Our target today is a bacterial antitoxin, and we begin with an 83-residue minibinder modelled against it. Nothing was tested at the bench: every structure and every effect on binding is a model's prediction.

Here is the target: MNIRPSAAIRQNYNEIADMCRKTAEPIFLTKNGEGDLVVMDIETYNRREKMLKLREELLAVEEDRIAGRNGCTLDEIDAYLDDVIAEV

And here is the starting design: SLSRETIEILVHKATKLESGQPEHVIAFMRTLVEIILRDARRMGIPMSLEGAKETVRTVIRVAAANAGRPLEEIADEAARALQ

The two are predicted to dock like this:
């Protein structure tokens, strides 16, 4: 866990930014010994947002399981992957 | 040569897909493919859409073949299969 005082953003912006990009991990900023802010580069943020979306979509699958709805066979899942298109 | 974190997430999620309705499984797999493509771009690894789909397919097959094993062990096997 990377922890820095909040003043580090003002004093060492490029170092903090480079650290975010190189580690792909958040840096935690403290003020008066308490957590205050979390800093990350935009690409790390976008990745985390997609991961959150992934968890939400998996929750829908888990709700199907709990409700006892019929699932998919592995062959059906494999065929559905062919239908996955991120393009037109 | 995807990140270990991404492989572990794929394995964890792949072991649950057989329970889902088609539209939910399709949405999940689309997001997985998008994550793989973005992860590859960040790491400087060339990756096509078809390559990302094949990665998901490989992980699903490994997870199914190793059902019941600890996720860490399945992730190790998936990482080997993707090399």
């Amino acid at each position: 866990m990377n922890i820095r005082p909040s003043a580090a953003i003002r004093q060492n912006y490029n170092e903090i930014a480079d650290m975010c990009r190189k580690t792909a991990e958040p840096i935690f900023l403290t003020k008066n010994g308490e957590g205050d802010l979390v800093v990350m580069d935009i690409e790390t943020y976008n990745r985390r947002e997609k991961m959150l979306k992934l968890r939400e979509e998996l929750l829908a699958v888990e709700e199907d399981r709990i409700a006892g709805r019929n699932g998919c066979t592995l062959d059906e899942i494999d065929a559905y992957l062919d239908d996955v298109i991120a393009e037109v | 040569s995807l990140s270990r974190e991404t492989i572990e997430i794929l394995v964890h999620k792949a072991t649950k897909l057989e329970s889902g309705q088609p539209e939910h499984v399709i949405a999940f797999m689309r997001t997985l493919v998008e994550i793989i493509l973005r992860d590859a771009r960040r790491m400087g690894i060339p990756m096509s859409l078809e390559g990302a789909k094949e990665t998901v397919r490989t992980v699903i097959r490994v997870a199914a073949a190793n059902a019941g094993r600890p996720l860490e062990e399945i992730a190790d096997e998936a990482a080997r299969a993707l090399q």

Let's look at how it sat. The binder's second helix ran through the middle of the interface. Its Phe28, Thr31, Leu32 and Ile35 gathered around target Leu54, while its Met29 rested against target Ile77, Tyr80 and Leu81. The first helix lay along target Met51 and Leu58, and the loop after it reached target Asp64. The third helix covered target Leu81 and met the acidic residues on either side. Each variant was compared with the best design up to that point, which I'll call the parent sequence.

## Proline at 34

The first swap, E34P, underperformed the starting design in silico. Binder Glu34, in the second helix, had leaned on target Lys50 and formed a salt bridge with it. The variant could not be placed reliably, so we have to infer the cause: proline removed the charge, and it probably also disturbed the helix, since it cannot donate a backbone hydrogen bond.

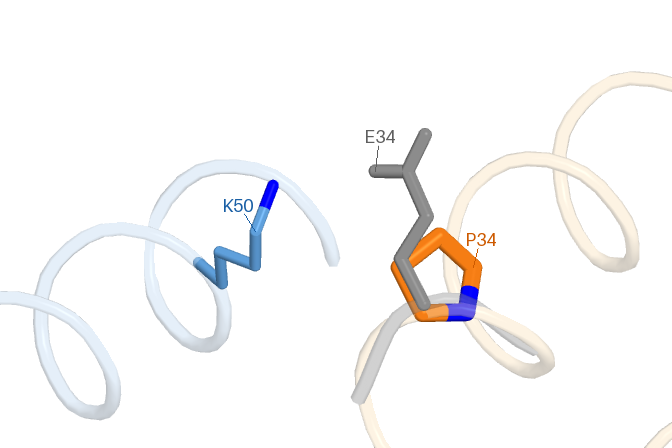
E34P is laid onto the earlier design's pose, with the old side chain in gray, the new one in orange and target Lys50 in blue. The close-ups each come from a single predicted structure, whose polar contacts are dashed; some don't hold up in repeat predictions, and the text doesn't count them.

## Phenylalanine at 31

T31F was expected to hurt binding. Binder Thr31 had done two jobs from the second helix, touching target Leu54 and hydrogen bonding to target Glu57. No dependable pose emerged, but a large ring with no hydroxyl plausibly suited this partly polar spot poorly.

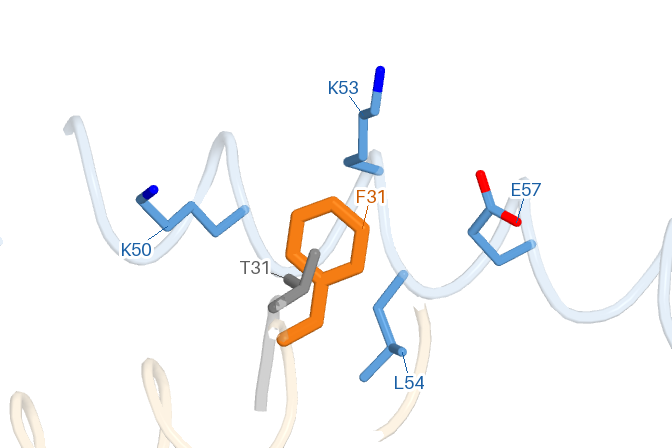
T31F is shown with target Lys50, Lys53, Leu54 and Glu57.

## Arginine at 29

With M29R, the design underperformed in silico. Recall that binder Met29 lay against target Ile77, Tyr80 and Leu81, a hydrophobic patch. Where the arginine would settle was uncertain, though burying a charge among those side chains would likely be costly.

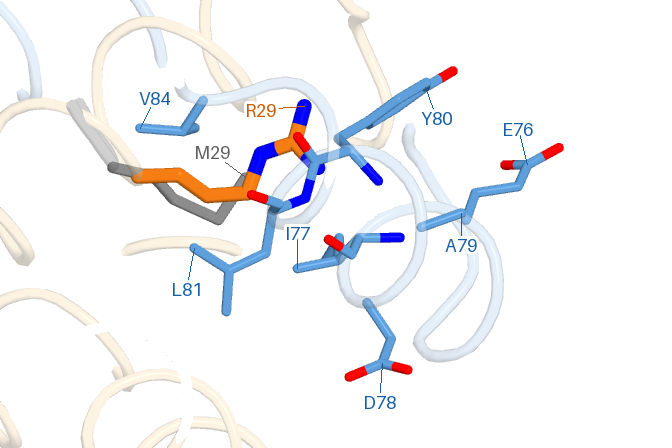
M29R is overlaid on the earlier pose, near target Ile77, Tyr80, Leu81 and Val84.

## Arginine at 21

In the binder's loop, Q21R was expected to hurt. Gln21 had nestled against target Asp64 and Arg69, hydrogen bonding to Asp64 through its own backbone and also to the backbone of target Asn70. The variant's pose was unresolved; one possibility is that a longer, positive side chain sat badly beside Arg69.

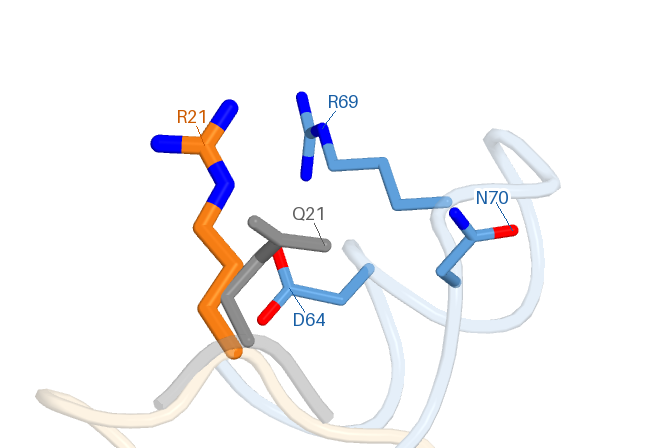
Q21R appears beside target Asp64, Arg69 and Asn70.

## Isoleucine at 24

H24I underperformed the parent sequence in silico. Early in the second helix, binder His24 had touched target Ala60 and made a hydrogen bond to target Asp64. Isoleucine's side chain cannot make that bond, a reasonable explanation, although there was no trustworthy pose to check it against.

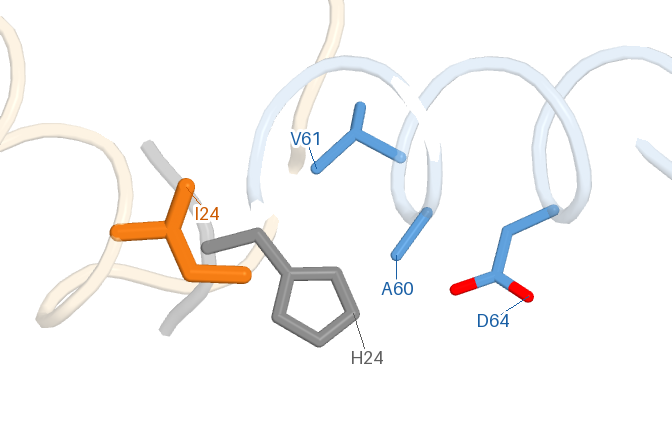
H24I is drawn with target Ala60, Val61 and Asp64.

## Tryptophan at 25

One residue along, V25W was expected to hurt. Binder Val25 had only grazed target Val61, Cys72 and Ile77. You might read that as spare room, but light contact need not mean space for a tryptophan. Crowding is my guess, as the model found no convincing placement.

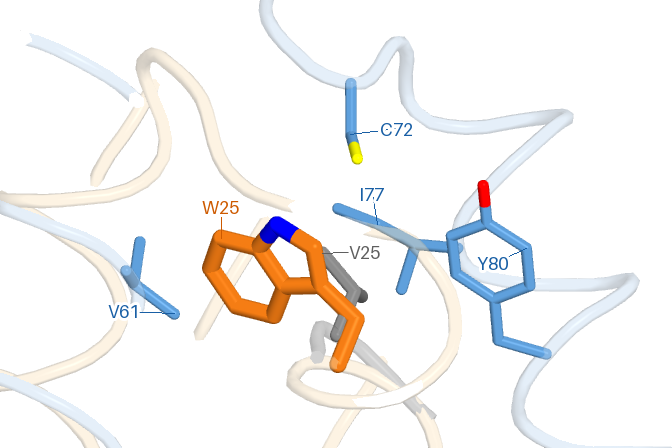
V25W is shown among target Val61, Cys72, Ile77 and Tyr80.

## Asparagine at 21

Back in the loop, Q21N underperformed in silico. It kept the amide of binder Gln21 but shortened its reach by one carbon, and the binding geometry became uncertain. Taken with the arginine result, this suggested that glutamine's length and neutral chemistry both mattered around target Asp64, Arg69 and Asn70.

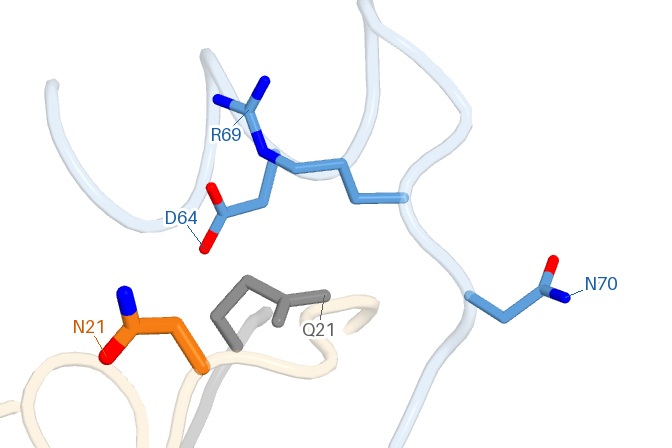
Q21N appears with target Asp64, Arg69 and Asn70.

## Tyrosine at 57

R57Y, in the third helix, was expected to hurt. Binder Arg57 had formed salt bridges with target Asp78 and Asp82 while lying against target Leu81. This variant also lacked a reliable pose. Tyrosine might supply some packing, but it brought no positive charge for those acids.

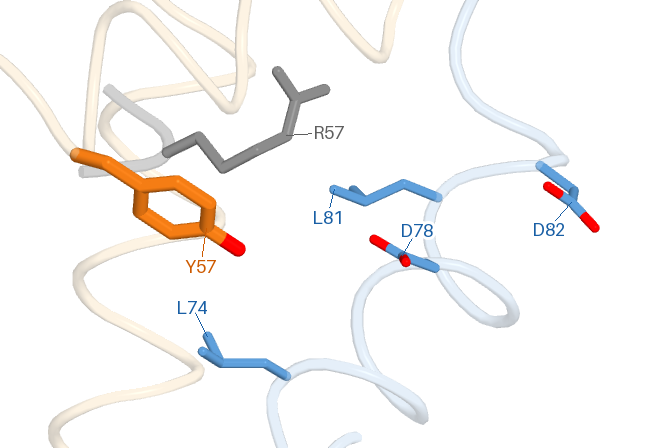
R57Y is drawn with target Leu74, Asp78, Leu81 and Asp82.

## Lysine at 17

The L17K variant underperformed in silico. Binder Leu17, in the first helix, had just brushed target Val61 and Ile77, so there was little direct contact to lose. Without a firm pose, I can only suggest that these greasy surroundings disfavored a charge.

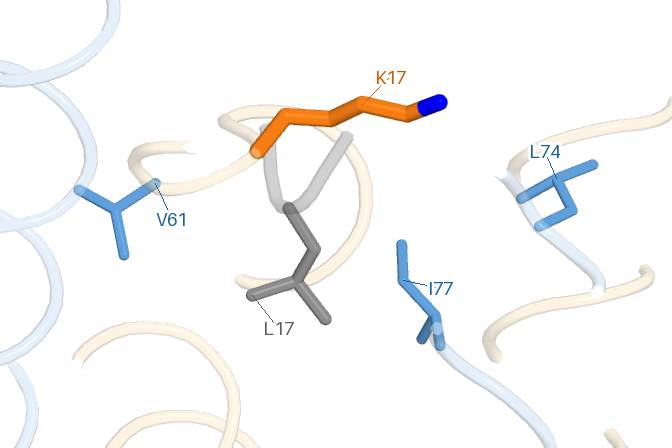
L17K is superimposed on the earlier pose, with target Val61, Leu74 and Ile77.

## Phenylalanine at 34

E34F was expected to hurt, leaving the starting design as the parent sequence. Like the proline variant, it could not be positioned with confidence. Phenylalanine fits a helix far more readily than proline, so the shared problem may have been the loss of binder Glu34's negative charge beside target Lys50.

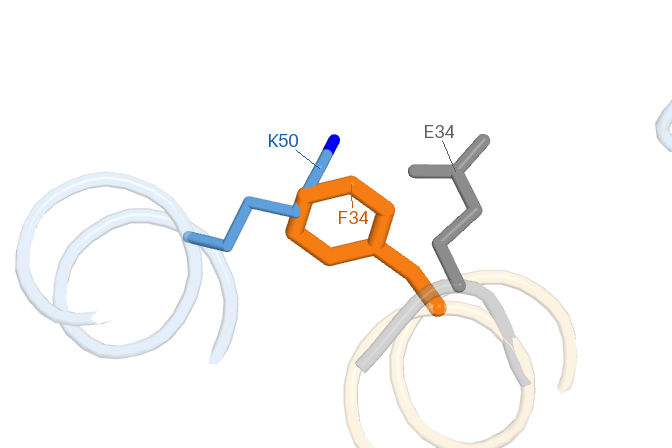
E34F is laid onto the earlier pose next to target Lys50.

## Aspartate at 38

The charge reversal R38D outperformed the starting design in silico and became the parent sequence. Binder Arg38, in the second helix, had paired with target Glu43; Asp38 paired with target Lys50. Its neighbors adjusted too: binder Arg42 gained a salt bridge to Glu43, and binder Glu34 lost its bridge to Lys50. An acid may have better balanced the charges along this stretch.

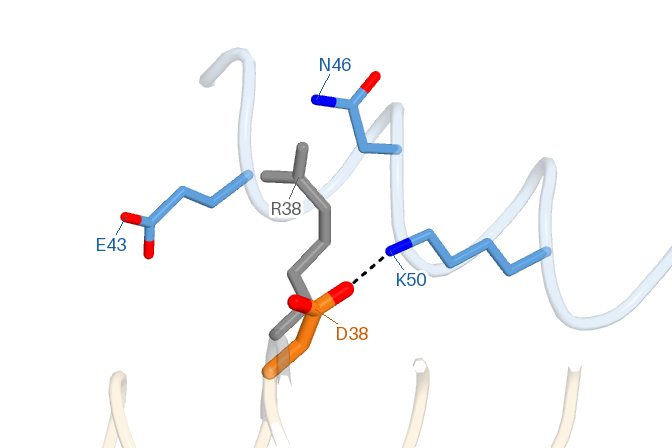
R38D is shown with target Glu43, Asn46 and Lys50.

## Isoleucine at 31

Added to that new parent, T31I underperformed in silico. Binder Ile31 kept the packing that threonine now had against target Lys50, Lys53 and Leu54, but lost the hydrogen bond to target Glu57. Binder His24 switched its own bond from target Asp64 to Glu57. Both replacements at 31 lacked the hydroxyl, which points to that group as the useful feature.

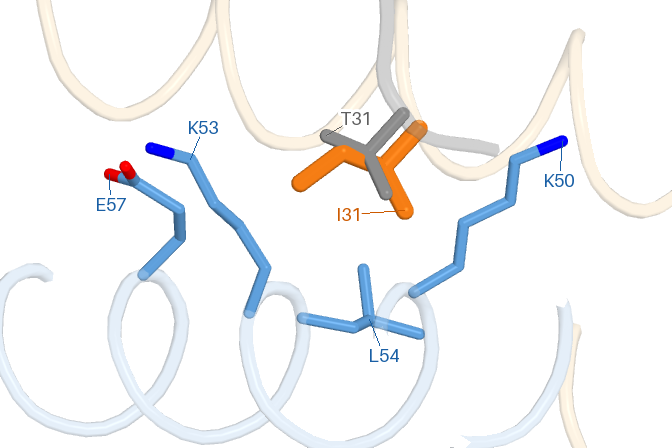
T31I appears among target Lys50, Lys53, Leu54 and Glu57.

## Position 24 revisited

H24I, this time on top of R38D, was again expected to hurt. Now we could see its contacts: binder Ile24 lay against target Glu57, Ala60 and Val61, with no bond to target Asp64. Binder Gln21 also lost its packing on target Asp64 and Arg69. The added nonpolar contact apparently did not make up for a polar anchor beside the loop.

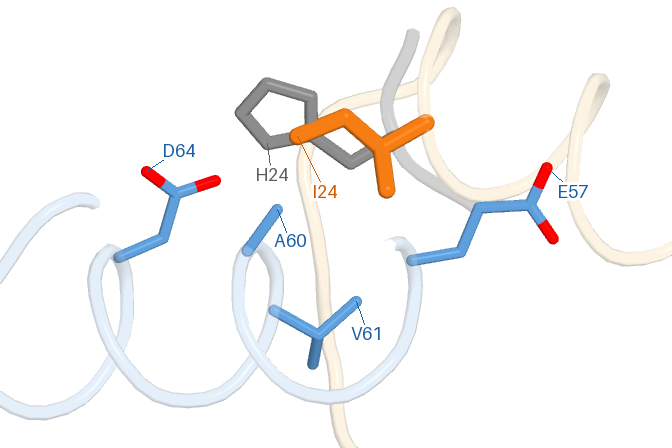
H24I is drawn with target Glu57, Ala60, Val61 and Asp64.

## Leucine at 56

V56L was expected to help, and it was carried forward with R38D. In the binder's third helix, both valine and leucine touched target Leu81, and the longer leucine may have fitted more snugly. Elsewhere, binder Ile9 and Lys16 regained contact with target Met51 and Leu58, respectively, while binder Asp39 lost its salt bridge to target Arg47. These mixed shifts did not clearly explain the gain.

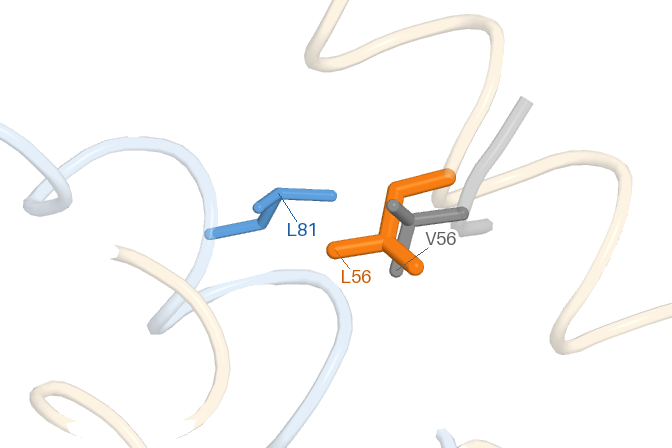
V56L is shown against target Leu81.

## Valine at 28

F28V outperformed the parent sequence in silico and joined the retained swaps. Binder Phe28, in the second helix, had contacted target Leu54, Glu57 and Leu58. Valine kept Glu57 and Leu58 but let go of Leu54, and binder Lys13 regained its contact with Leu58. Why would a smaller residue do better? Perhaps the ring had been too bulky for the helices to settle together.

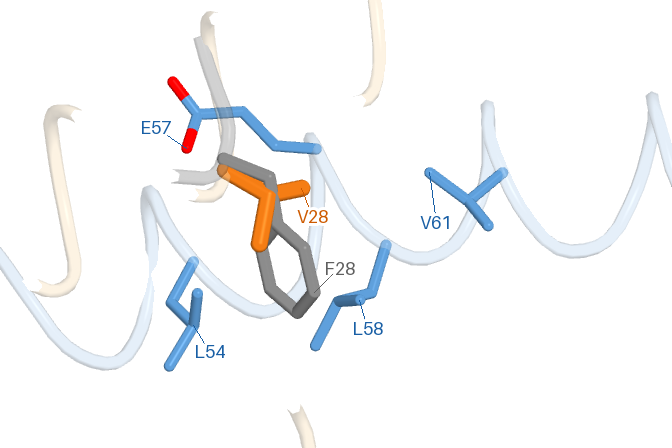
F28V appears with target Leu54, Glu57, Leu58 and Val61.

## Arginine at 13

K13R came out about level in silico, so the parent sequence stayed. From the binder's first helix, arginine lay across target Leu54 and Leu58 just as lysine had, presumably because both have a long hydrocarbon stem. Some packing elsewhere was lost, but so was a like-charge approach between binder Arg30 and target Lys53.

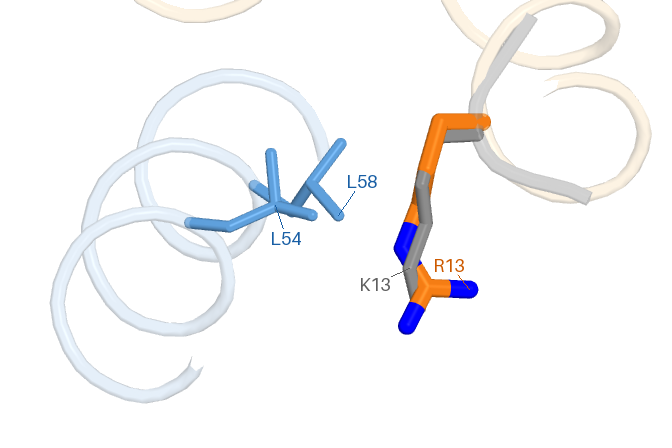
K13R is drawn beside target Leu54 and Leu58.

## Phenylalanine at 17

The swap L17F was expected to hurt. Binder Leu17 by now rested on target Ile77, and phenylalanine reached target Val61 as well. However, its neighbors Lys16 and Glu18 lost their packing on target Leu58 and Leu74, respectively. The ring may have won its extra contact by displacing that end of the first helix.

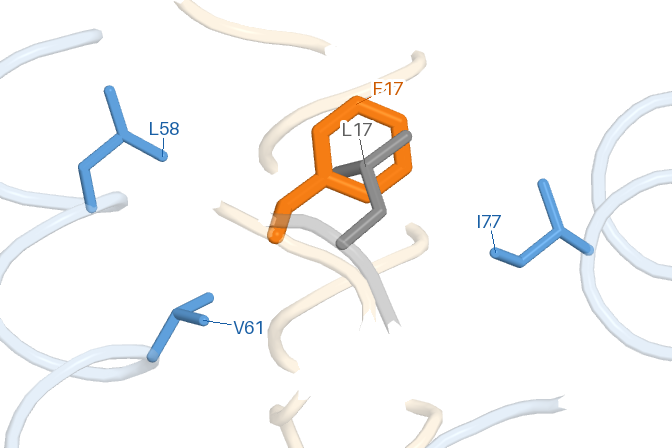
L17F is shown with target Leu58, Val61 and Ile77.

## Tyrosine at 28

V28Y underperformed by a wide margin in silico. Binder Tyr28 restored the contact with target Leu54 and kept Glu57 and Leu58, but binder Lys13, Leu17 and Glu18 came away from target Leu58, Ile77 and Leu74, respectively. Valine had now beaten both aromatics, suggesting that bulk here pushed the first helix off the target.

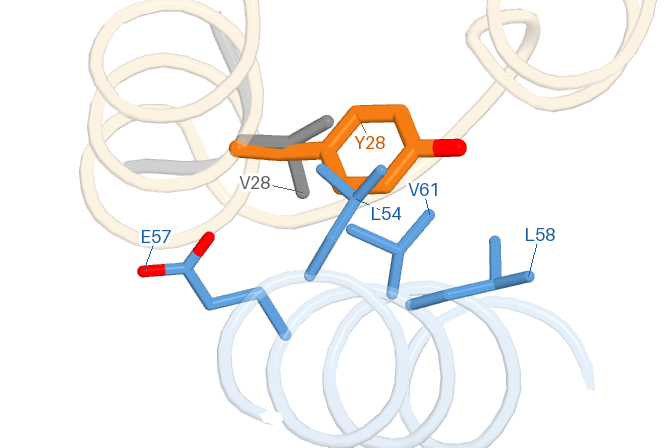
V28Y appears among target Leu54, Glu57, Leu58 and Val61.

## What the predictions favored

The best design overall was R38D+V56L+F28V. It far outperformed the start in silico, and its interface was predicted with confidence.

Here is its sequence: SLSRETIEILVHKATKLESGQPEHVIAVMRTLVEIILDDARRMGIPMSLEGAKETLRTVIRVAAANAGRPLEEIADEAARALQ

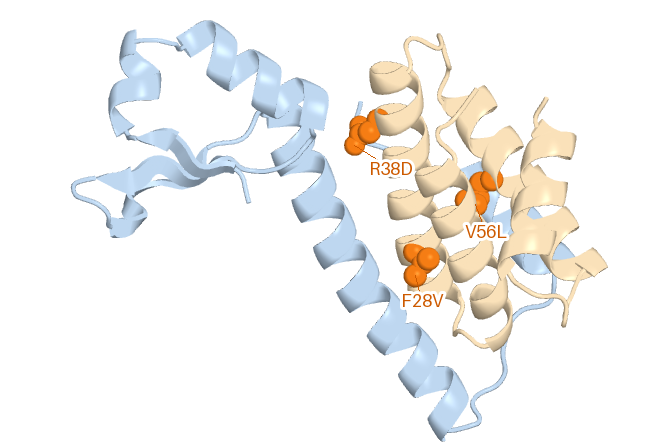
The whole final complex shows the target in pale blue and the binder in pale orange, with the side chains changed by R38D+V56L+F28V as orange spheres.

So what did this target want? On its hydrophobic surfaces, the predictions favored nonpolar side chains of moderate size. That meant valine at binder position 28 against target Leu58, methionine at 29 against target Ile77, Tyr80 and Leu81, and leucines at 17 and 56 against target Ile77 and Leu81, respectively.

Around that core, they favored specific polar partners: binder Thr31 for target Glu57, binder His24 for target Asp64, and binder Gln21 for target Asp64 and Asn70. They also favored complementary charge, with acids at binder positions 34 and 38 near target Lys50, and arginine at 57 for target Asp78 and Asp82.

The things to avoid, in these predictions, were large rings at binder positions 17, 25, 28 and 31, positive charge at 17 or 29, proline at 34, and trading a hydrogen bond or salt bridge for hydrophobic bulk. A larger side chain sometimes touched more of the target while its neighbors touched less, so judge each swap by how the whole interface settles around it.